# Substitutions in a nanobody directed at a Flavobacteriales HMA domain-containing protein

Target, an HMA domain-containing protein from Flavobacteriales: MKYVIISFFLFISINLFGQKKIELRFITNGVCEMCENRIEKSLLKLKGVWTVEWDVKTEETFVVYFPKKISEKEVHQAISNVGHDQICDCEEKKILAPDKIYEKLHNCCKYRNEEIRKSHEISG

Starting nanobody: QVQLVESGGGLVQAGGSLRLSCVVSGSVDRLREIGWYRQAPGKQRELVAAINRYGNPIYVDSVKGRFTISKDNAKKTVYLQMNSLKPEDTADYFCNLEARSGYDFEVWGQGTQVTVSS

Modelled complex:
């Protein structure tokens, strides 16, 4: 009896919520195509992320997500969990990836290192 | 300049099938987020299905299991396969290229009519 009512309610809720999307923009530090793939893949595997694009030249992350399925905080956490620092219009203002995860990045992706950043800008 | 052209609409009996095509032309890189919308007489235009640039679809509940959205990047075409059609599916069907606020503009096709007779 009660399980039938719960199933019906969940079906209606999913239908009502699936159409609203939010656009979100913030900075994700990174320097290369490998960073782009890592950042975008970390979000695209999440339920509730519709699309994402990270621009290596501006470091801007553009993400569209369904707020009924995923929160802005979960979006930021997923990127942090793959080693990328973020600057956002949010309470924290800066979100630092855990050092132990950052240190596992390929050497050419060590975006906290100024010499590595400059080498990507010069080589183009 | 991007243009969307729909085709494949027509008259079909309830329970039948149609396949809609949305051909994207112009200076767009790869197919990005494309949606199929529909508008019945006297009603607001509503989302039916959408597909992101990675090929992941979403559907409204009323069409899940009956409609399939897909794409062919080489042909720059998005398809809507509509099976088990019902009179309630009667509408003008439009494809839409989603805008990214601040980067580009939304683009609509001119639509293709689907009529499902009982």
């Amino acid at each position: 009896m009660k399980y039938v009512i719960i199933s019906f309610f969940l079906f209606i809720s999913i239908n009502l919520f699936g159409q609203k999307k939010i656009e979100l923009r913030f900075i994700t530090n990174g320097v290369c195509e490998m960073c782009e793939n890592r950042i975008e893949k970390s979000l695209l595997k999440l339920k509730g992320v519709w699309t994402v694009e990270w621009d290596v030249k501006t470091e801007e992350t553009f993400v569209v997500y369904f707020p009924k399925k995923i929160s802005e905080k979960e979006v930021h956490q997923a990127i942090s969990n793959v080693g990328h620092d973020q600057i956002c219009d949010c309470e924290e203002k800066k979100i630092l990836a855990p050092d132990k995860i950052y240190e596992k990045l390929h050497n050419c992706c060590k975006y906290r290192n100024e010499e590595i950043r400059k080498s990507h800008e010069i080589s183009g | 300049q991007v243009q969307l052209v729909e085709s494949g609409g027509g008259l079909v009996q309830a329970g039948g099938s149609l396949r809609l095509s949305c051909v994207v032309s112009g200076s767009v890189d790869r197919l990005r987020e494309i949606g199929w919308y529909r508008q019945a007489p006297g009603k607001q235009r509503e989302l039916v299905a959408a597909i992101n640039r990675y090929g992941n679809p979403i559907y409204v509940d009323s069409v899940k299991g009956r409609f399939t959205i897909s794409k062919d990047n080489a042909k720059k075409t998005v398809y809507l396969q509509m099976n088990s059609l019902k009179p309630e599916d009667t509408a003008d069907y439009f494809c839409n290229l989603e805008a990214r606020s601040g980067y580009d503009f939304e683009v609509w096709g001119q639509g293709t009519q689907v009529t499902v007779s009982s």

The site comprised a strand surface (target Glu23, Arg25, Trp50 to Glu53 and Phe62), flanked by helical Glu40 and Leu44. Numbering is sequential along each chain, and all substitutions are in the nanobody. Nothing was measured at the bench; structures and binding effects alike are computed. Each variant was compared with the parent sequence, the best design up to that point.

1. Arg32→Thr replaced a CDR1 residue with no steady target contact. The calculation strongly disfavored it and found no reliable binding mode. Contacts do not explain this; the arginine may support the loop's conformation.

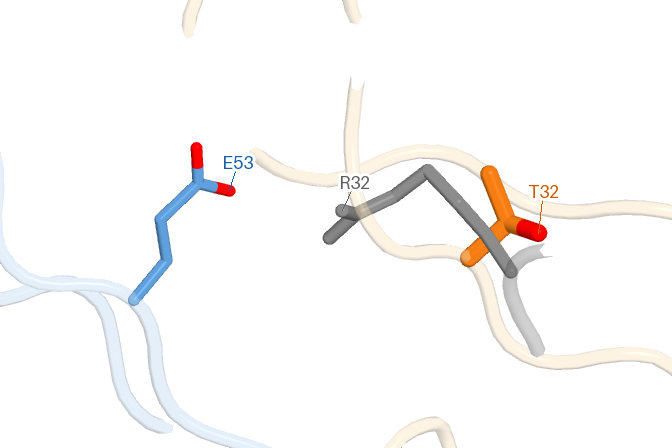
Arg32→Thr near target Glu53, with the old side chain gray, the new one orange and target residues blue. In every panel, a dashed line is a polar contact in that particular model; the discussion ignores those that don't recur across predictions.

2. Ser101→Asp altered a CDR3 serine that hydrogen-bonded to target Glu23 and, through its backbone, to Glu23 and Arg25. Predicted binding was far worse, with no dependable placement. Aspartate probably loses the hydroxyl's bond and repels Glu23.

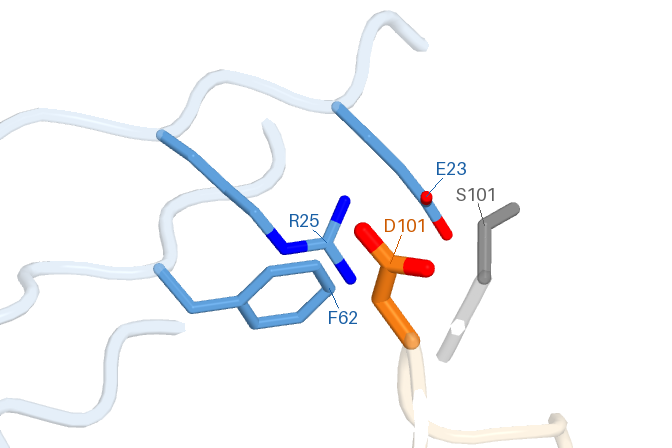
Ser101→Asp with target Glu23, Arg25 and Phe62.

3. Tyr54→Arg (CDR2) came with Tyr103→Glu (CDR3). Tyr54 had rested on target Leu44, while Tyr103 lay against Arg25 and Phe62 and hydrogen-bonded to Glu60. The pair was heavily disfavored by the calculation, and its position was uncertain. Charge beside Leu44, or an acid near Glu60, could be responsible.

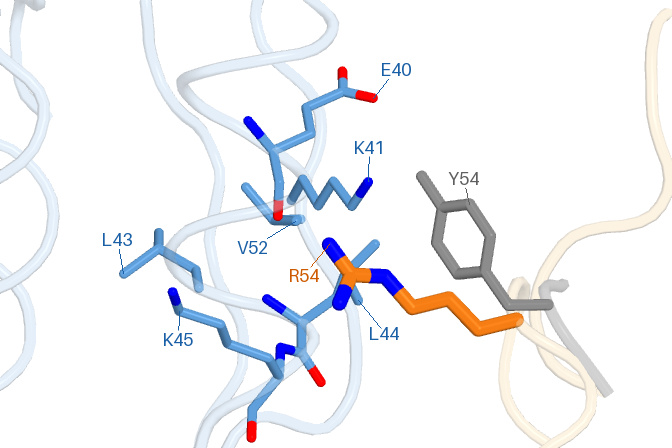
Tyr54→Arg with target residues including Glu40, Leu44 and Val52.

4. Glu33→Pro and Tyr103→Thr changed that same CDR3 tyrosine and a CDR1 glutamate that lay against target Trp50 and Thr51, hydrogen-bonding to the latter. This variant was predicted to bind worse and lacked a convincing pose. Proline cannot make the glutamate's hydrogen bond, though either change may have contributed.

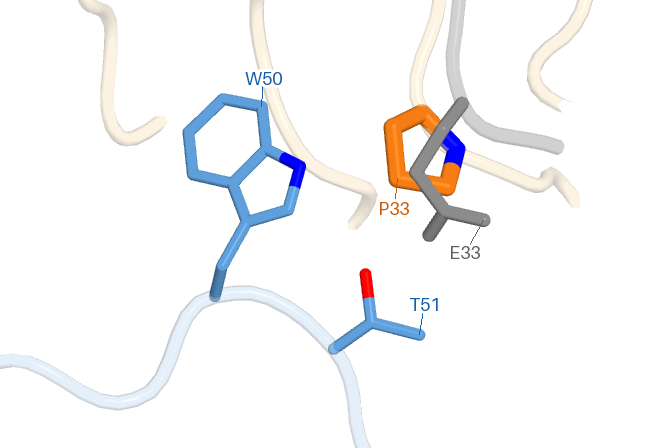
Glu33→Pro with target Trp50 and Thr51.

5. Asn56→Asp added a charge in CDR2, where the asparagine only grazed target Trp50. The calculation favored it, and it became the parent sequence. Aspartate made similarly marginal contact, so the gain has no evident explanation at the interface.

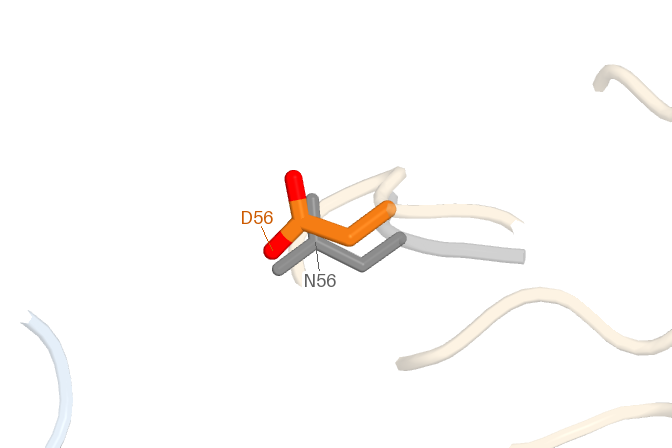
Asn56→Asp, with no target residue close enough to be drawn.

6. Tyr54→Leu and Tyr103→Val made both tyrosines aliphatic. In this parent, Tyr54 contacted target Leu44 and hydrogen-bonded to the Val52 backbone; Tyr103 lay against Arg25 and hydrogen-bonded to Glu60. Predicted binding was better, and both were carried forward. Leu54 kept the Leu44 contact, whereas Val103 only brushed Arg25.

   The nanobody shifted: its Arg30 and Arg53 gained salt bridges to target Glu53 and Glu40, respectively, and framework Leu47 met target Leu16. Lost were the hydrogen bonds from Arg53 to target Thr51 and from the Ser101 backbone to Arg25, along with Ile58's contact with target Phe66. Smaller side chains may have allowed better charge pairing, but neither substitution can take the credit alone.

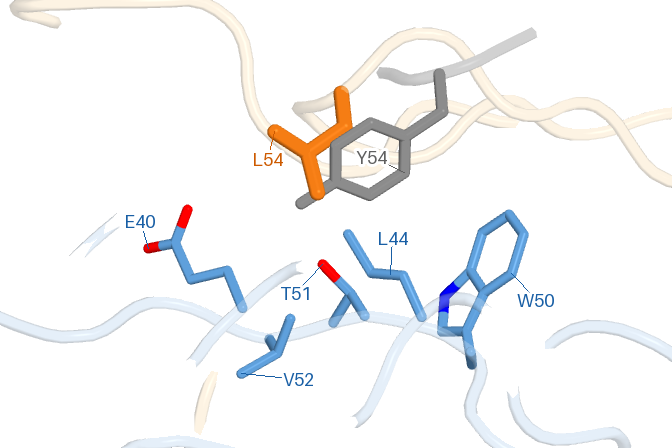
Tyr54→Leu with target Glu40, Leu44, Trp50, Thr51 and Val52.

7. Asn52→Gly (CDR2) accompanied Arg100→Tyr (CDR3). Asn52 had lain against target Trp50 and hydrogen-bonded to its backbone; Arg100 had paired with Glu53 and rested on Phe62. The variant was predicted to bind much worse, with no settled orientation. Losing either the amide or the positive charge might account for that.

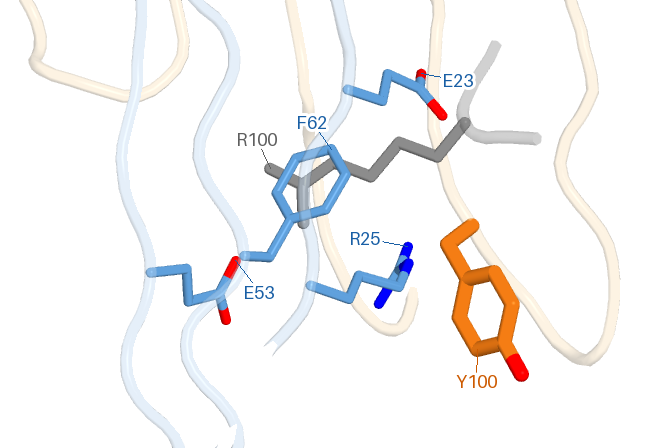
Arg100→Tyr with target Glu23, Arg25, Glu53 and Phe62.

8. Asp56→Gly and Ser101→Ile replaced an aspartate at the fringe of target Leu44 and Trp50, and the serine bonded to Glu23. The calculation strongly disfavored them and could not place the nanobody reliably. Isoleucine lacks a hydroxyl for Glu23, although glycine may also have loosened CDR2.

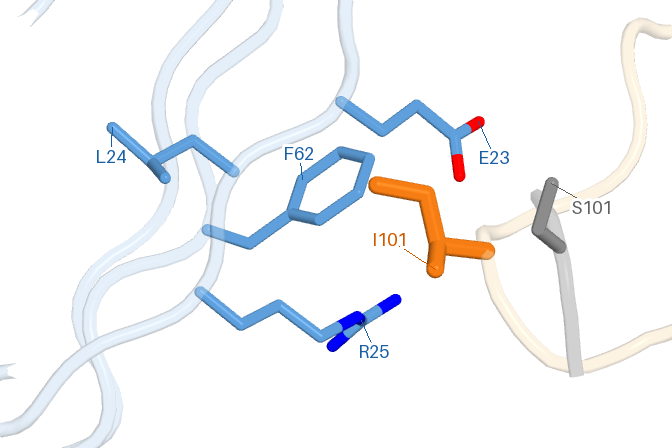
Ser101→Ile with target Glu23, Leu24, Arg25 and Phe62.

9. Arg53→Asn and Leu54→Phe changed CDR2 neighbors. Arg53 had formed salt bridges with target Glu40 and Glu53 and a hydrogen bond to the Val52 backbone; Leu54 had touched Leu44. Binding was predicted to be far worse, without a credible pose. Since an aromatic residue had fitted at 54 earlier, the missing arginine is the likelier cause.

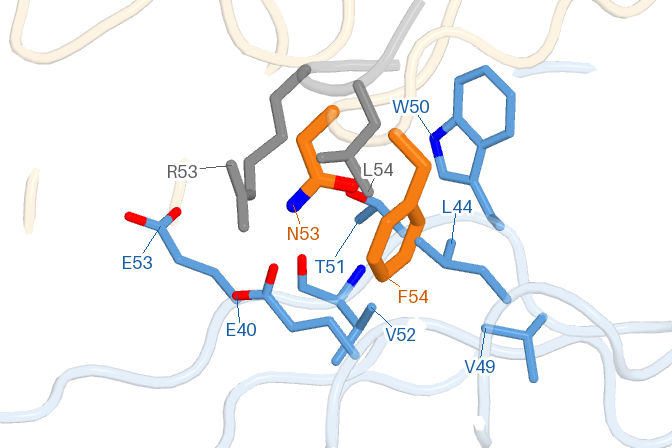
Arg53→Asn and Leu54→Phe with target residues including Glu40, Leu44, Val52 and Glu53.

10. Arg53→Lys kept the positive charge between target Glu40 and Glu53. It was sharply disfavored by the calculation, leaving the binding mode unresolved. Charge alone apparently did not suffice: arginine's broad guanidinium group can engage acids and a backbone carbonyl together in a way lysine rarely matches.

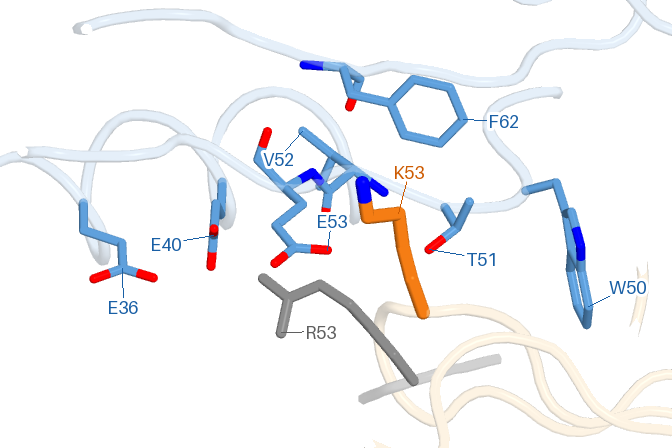
Arg53→Lys with target residues including Glu40, Val52 and Glu53.

11. Ala99→Lys lengthened a CDR3 residue that scarcely reached target Glu23. The variant was predicted to bind worse. Lysine formed no salt bridge with Glu23, the nanobody shifted, and its Leu47 left target Leu16. The added bulk may have disturbed the loop.

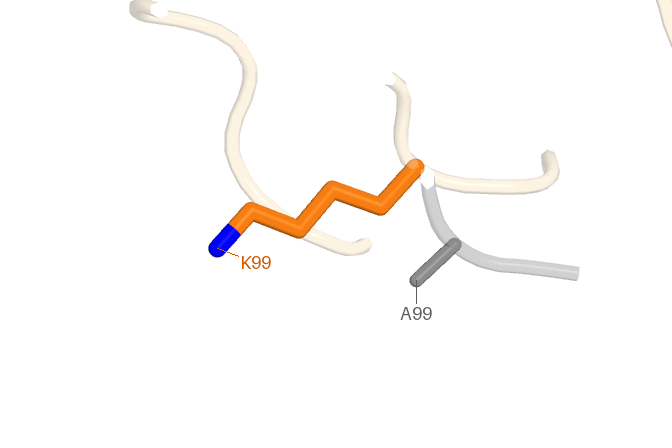
Ala99→Lys, with no target residue close enough to be drawn.

12. Arg30→Glu and Asn52→Glu put acids in place of a CDR1 arginine paired with target Glu53 and the asparagine bonded to the Trp50 backbone. The calculation strongly disfavored this, yielding no trustworthy complex. Glu30 might repel Glu53, while Glu52 could not donate a side-chain hydrogen bond.

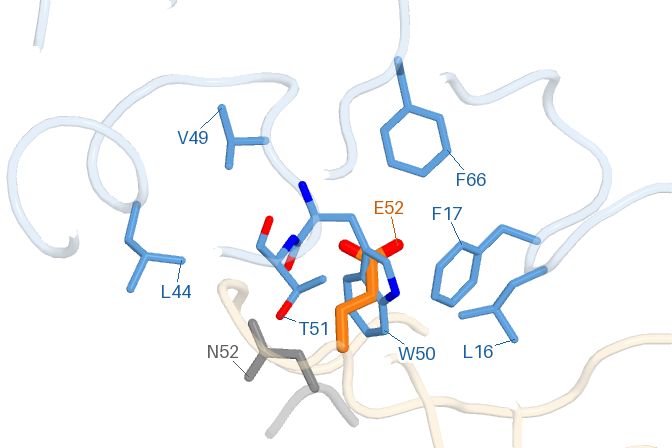
Asn52→Glu with target residues including Val49, Trp50 and Thr51.

13. Ile58→Lys (CDR2) was combined with Arg100→Leu. Ile58 had nestled against target Phe17 and Trp50, and Arg100 against Glu53 and Phe62. Predicted binding became much worse and the placement uncertain. Both a charge on the aromatic patch and the lost salt bridge are plausible causes.

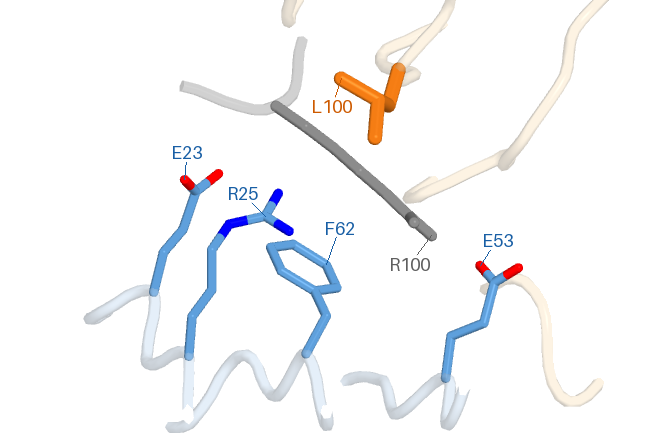
Arg100→Leu with target Glu23, Arg25, Glu53 and Phe62.

14. Glu33→Thr and Arg53→Tyr replaced the glutamate bonded to target Thr51 and the arginine bridging Glu40 and Glu53. Together they were heavily disfavored by the calculation, with no well-defined pose. Tyrosine cannot form salt bridges, and threonine may be too short to reach Thr51.

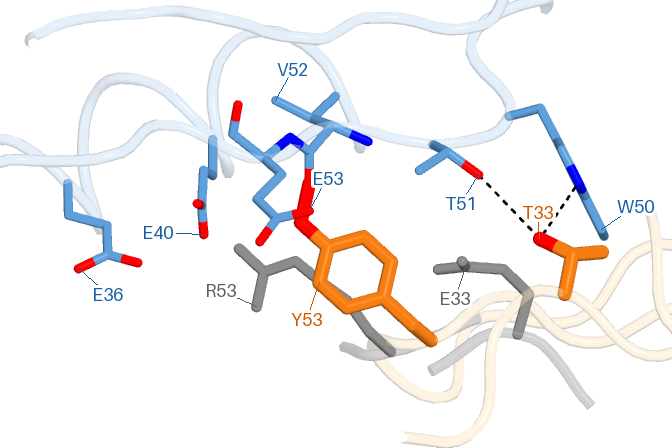
Arg53→Tyr and Glu33→Thr with target residues including Glu40, Trp50, Thr51 and Glu53.

15. Arg30→Tyr and Ser101→Arg altered partners of target Glu53 and Glu23, respectively. The variant was predicted to bind far worse and could not be positioned with confidence. Arginine complements Glu23 in charge but may be too large for the serine's place; the effect of Tyr30 could not be separated.

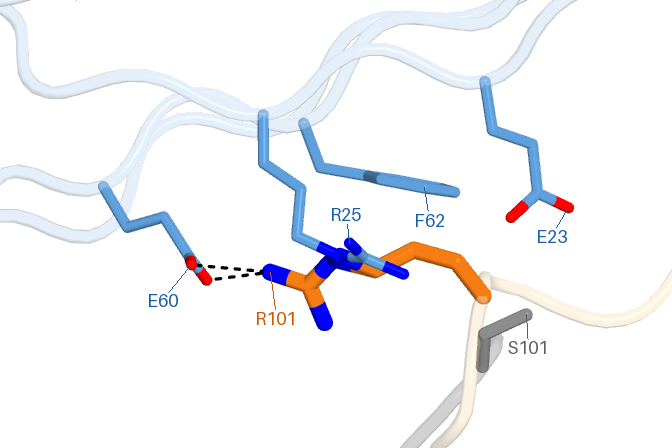
Ser101→Arg with target Glu23, Arg25, Glu60 and Phe62.

16. Ser101→Asp was made on the current parent sequence, where the serine bonded to target Glu23 through side chain and backbone. As before, the calculation strongly disfavored it and gave no reliable pose, consistent with a need for a small hydrogen-bond donor here.

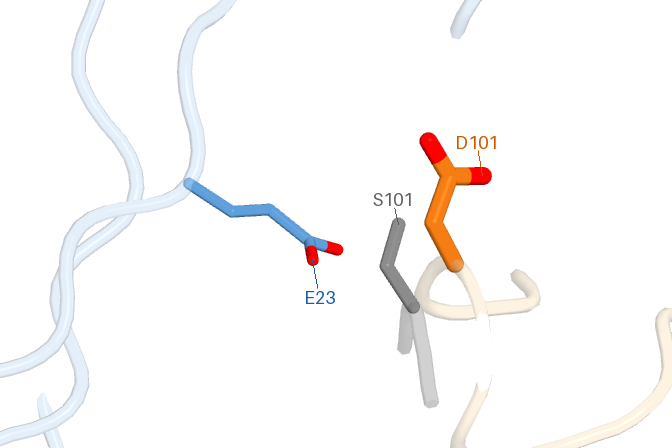
Ser101→Asp with target Glu23.

17. Ile58→Trp enlarged the side chain lying against target Phe17 and Trp50. Binding was predicted to be much worse, and no convincing arrangement emerged. Hydrophobicity alone was apparently insufficient, perhaps because the indole crowded the target's rings.

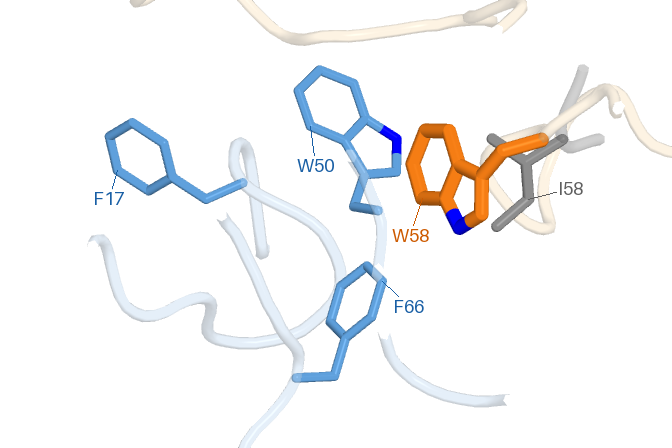
Ile58→Trp with target Phe17, Trp50 and Phe66.

18. Leu54→Val and Ala99→Gly trimmed the residue on target Leu44 and the one just brushing Glu23. The calculation favored the pair, and both were kept. Val54 still met Leu44, Gly99 remained peripheral, and Arg30 lost its salt bridge to target Glu53. The contacts leave the gain unexplained; a closer CDR2 fit or a more flexible CDR3 is possible.

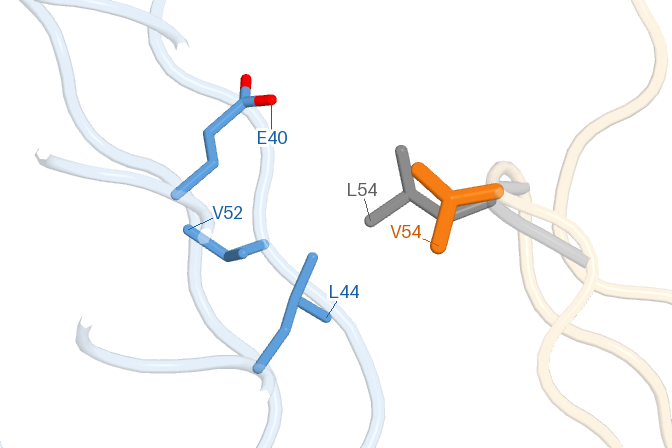
Leu54→Val with target Glu40, Leu44 and Val52.

Variant 18 was the best overall, carrying Tyr54→Val, Asn56→Asp, Ala99→Gly and Tyr103→Val. It was predicted to bind far better than the starting nanobody, with a confidently modelled interface.

Final nanobody: QVQLVESGGGLVQAGGSLRLSCVVSGSVDRLREIGWYRQAPGKQRELVAAINRVGDPIYVDSVKGRFTISKDNAKKTVYLQMNSLKPEDTADYFCNLEGRSGVDFEVWGQGTQVTVSS

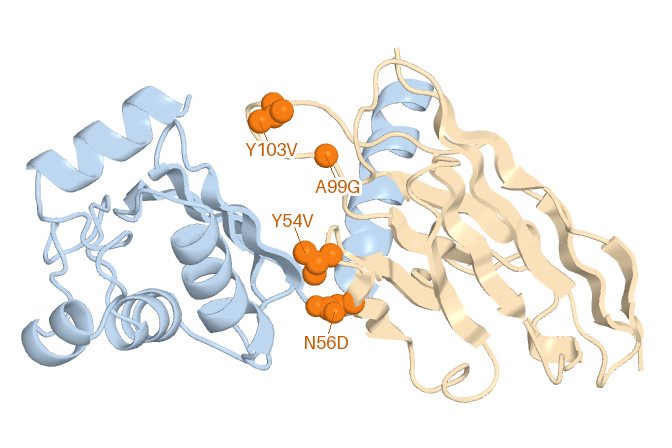
The final complex, with the target pale blue, the nanobody pale orange and side chains differing from the start as orange spheres.

For this target, the predictions favor arginines facing the acidic residues: nanobody Arg53 between target Glu40 and Glu53, and Arg100 against Glu53 and Phe62. They favor small, polar Ser101 at target Glu23. Target Trp50 is surrounded by nanobody Ala50 and Ile58, which provide nonpolar contact, Asn52 and Glu98, which hydrogen-bond to it, and Glu33, which also bonds to Thr51. Support for Glu33, Asn52 and Arg100 comes only from paired substitutions, and Ala50 and Glu98 were never varied.

A compact aliphatic residue at nanobody position 54 appears to suit target Leu44. The calculation favors aspartate at 56, and accepts valine at 103 and glycine at 99. It argues against lysine at 53 or 99, an acid and probably bulk at 101, tryptophan at 58, and threonine in place of Arg32, even though that arginine made no steady contact with the target.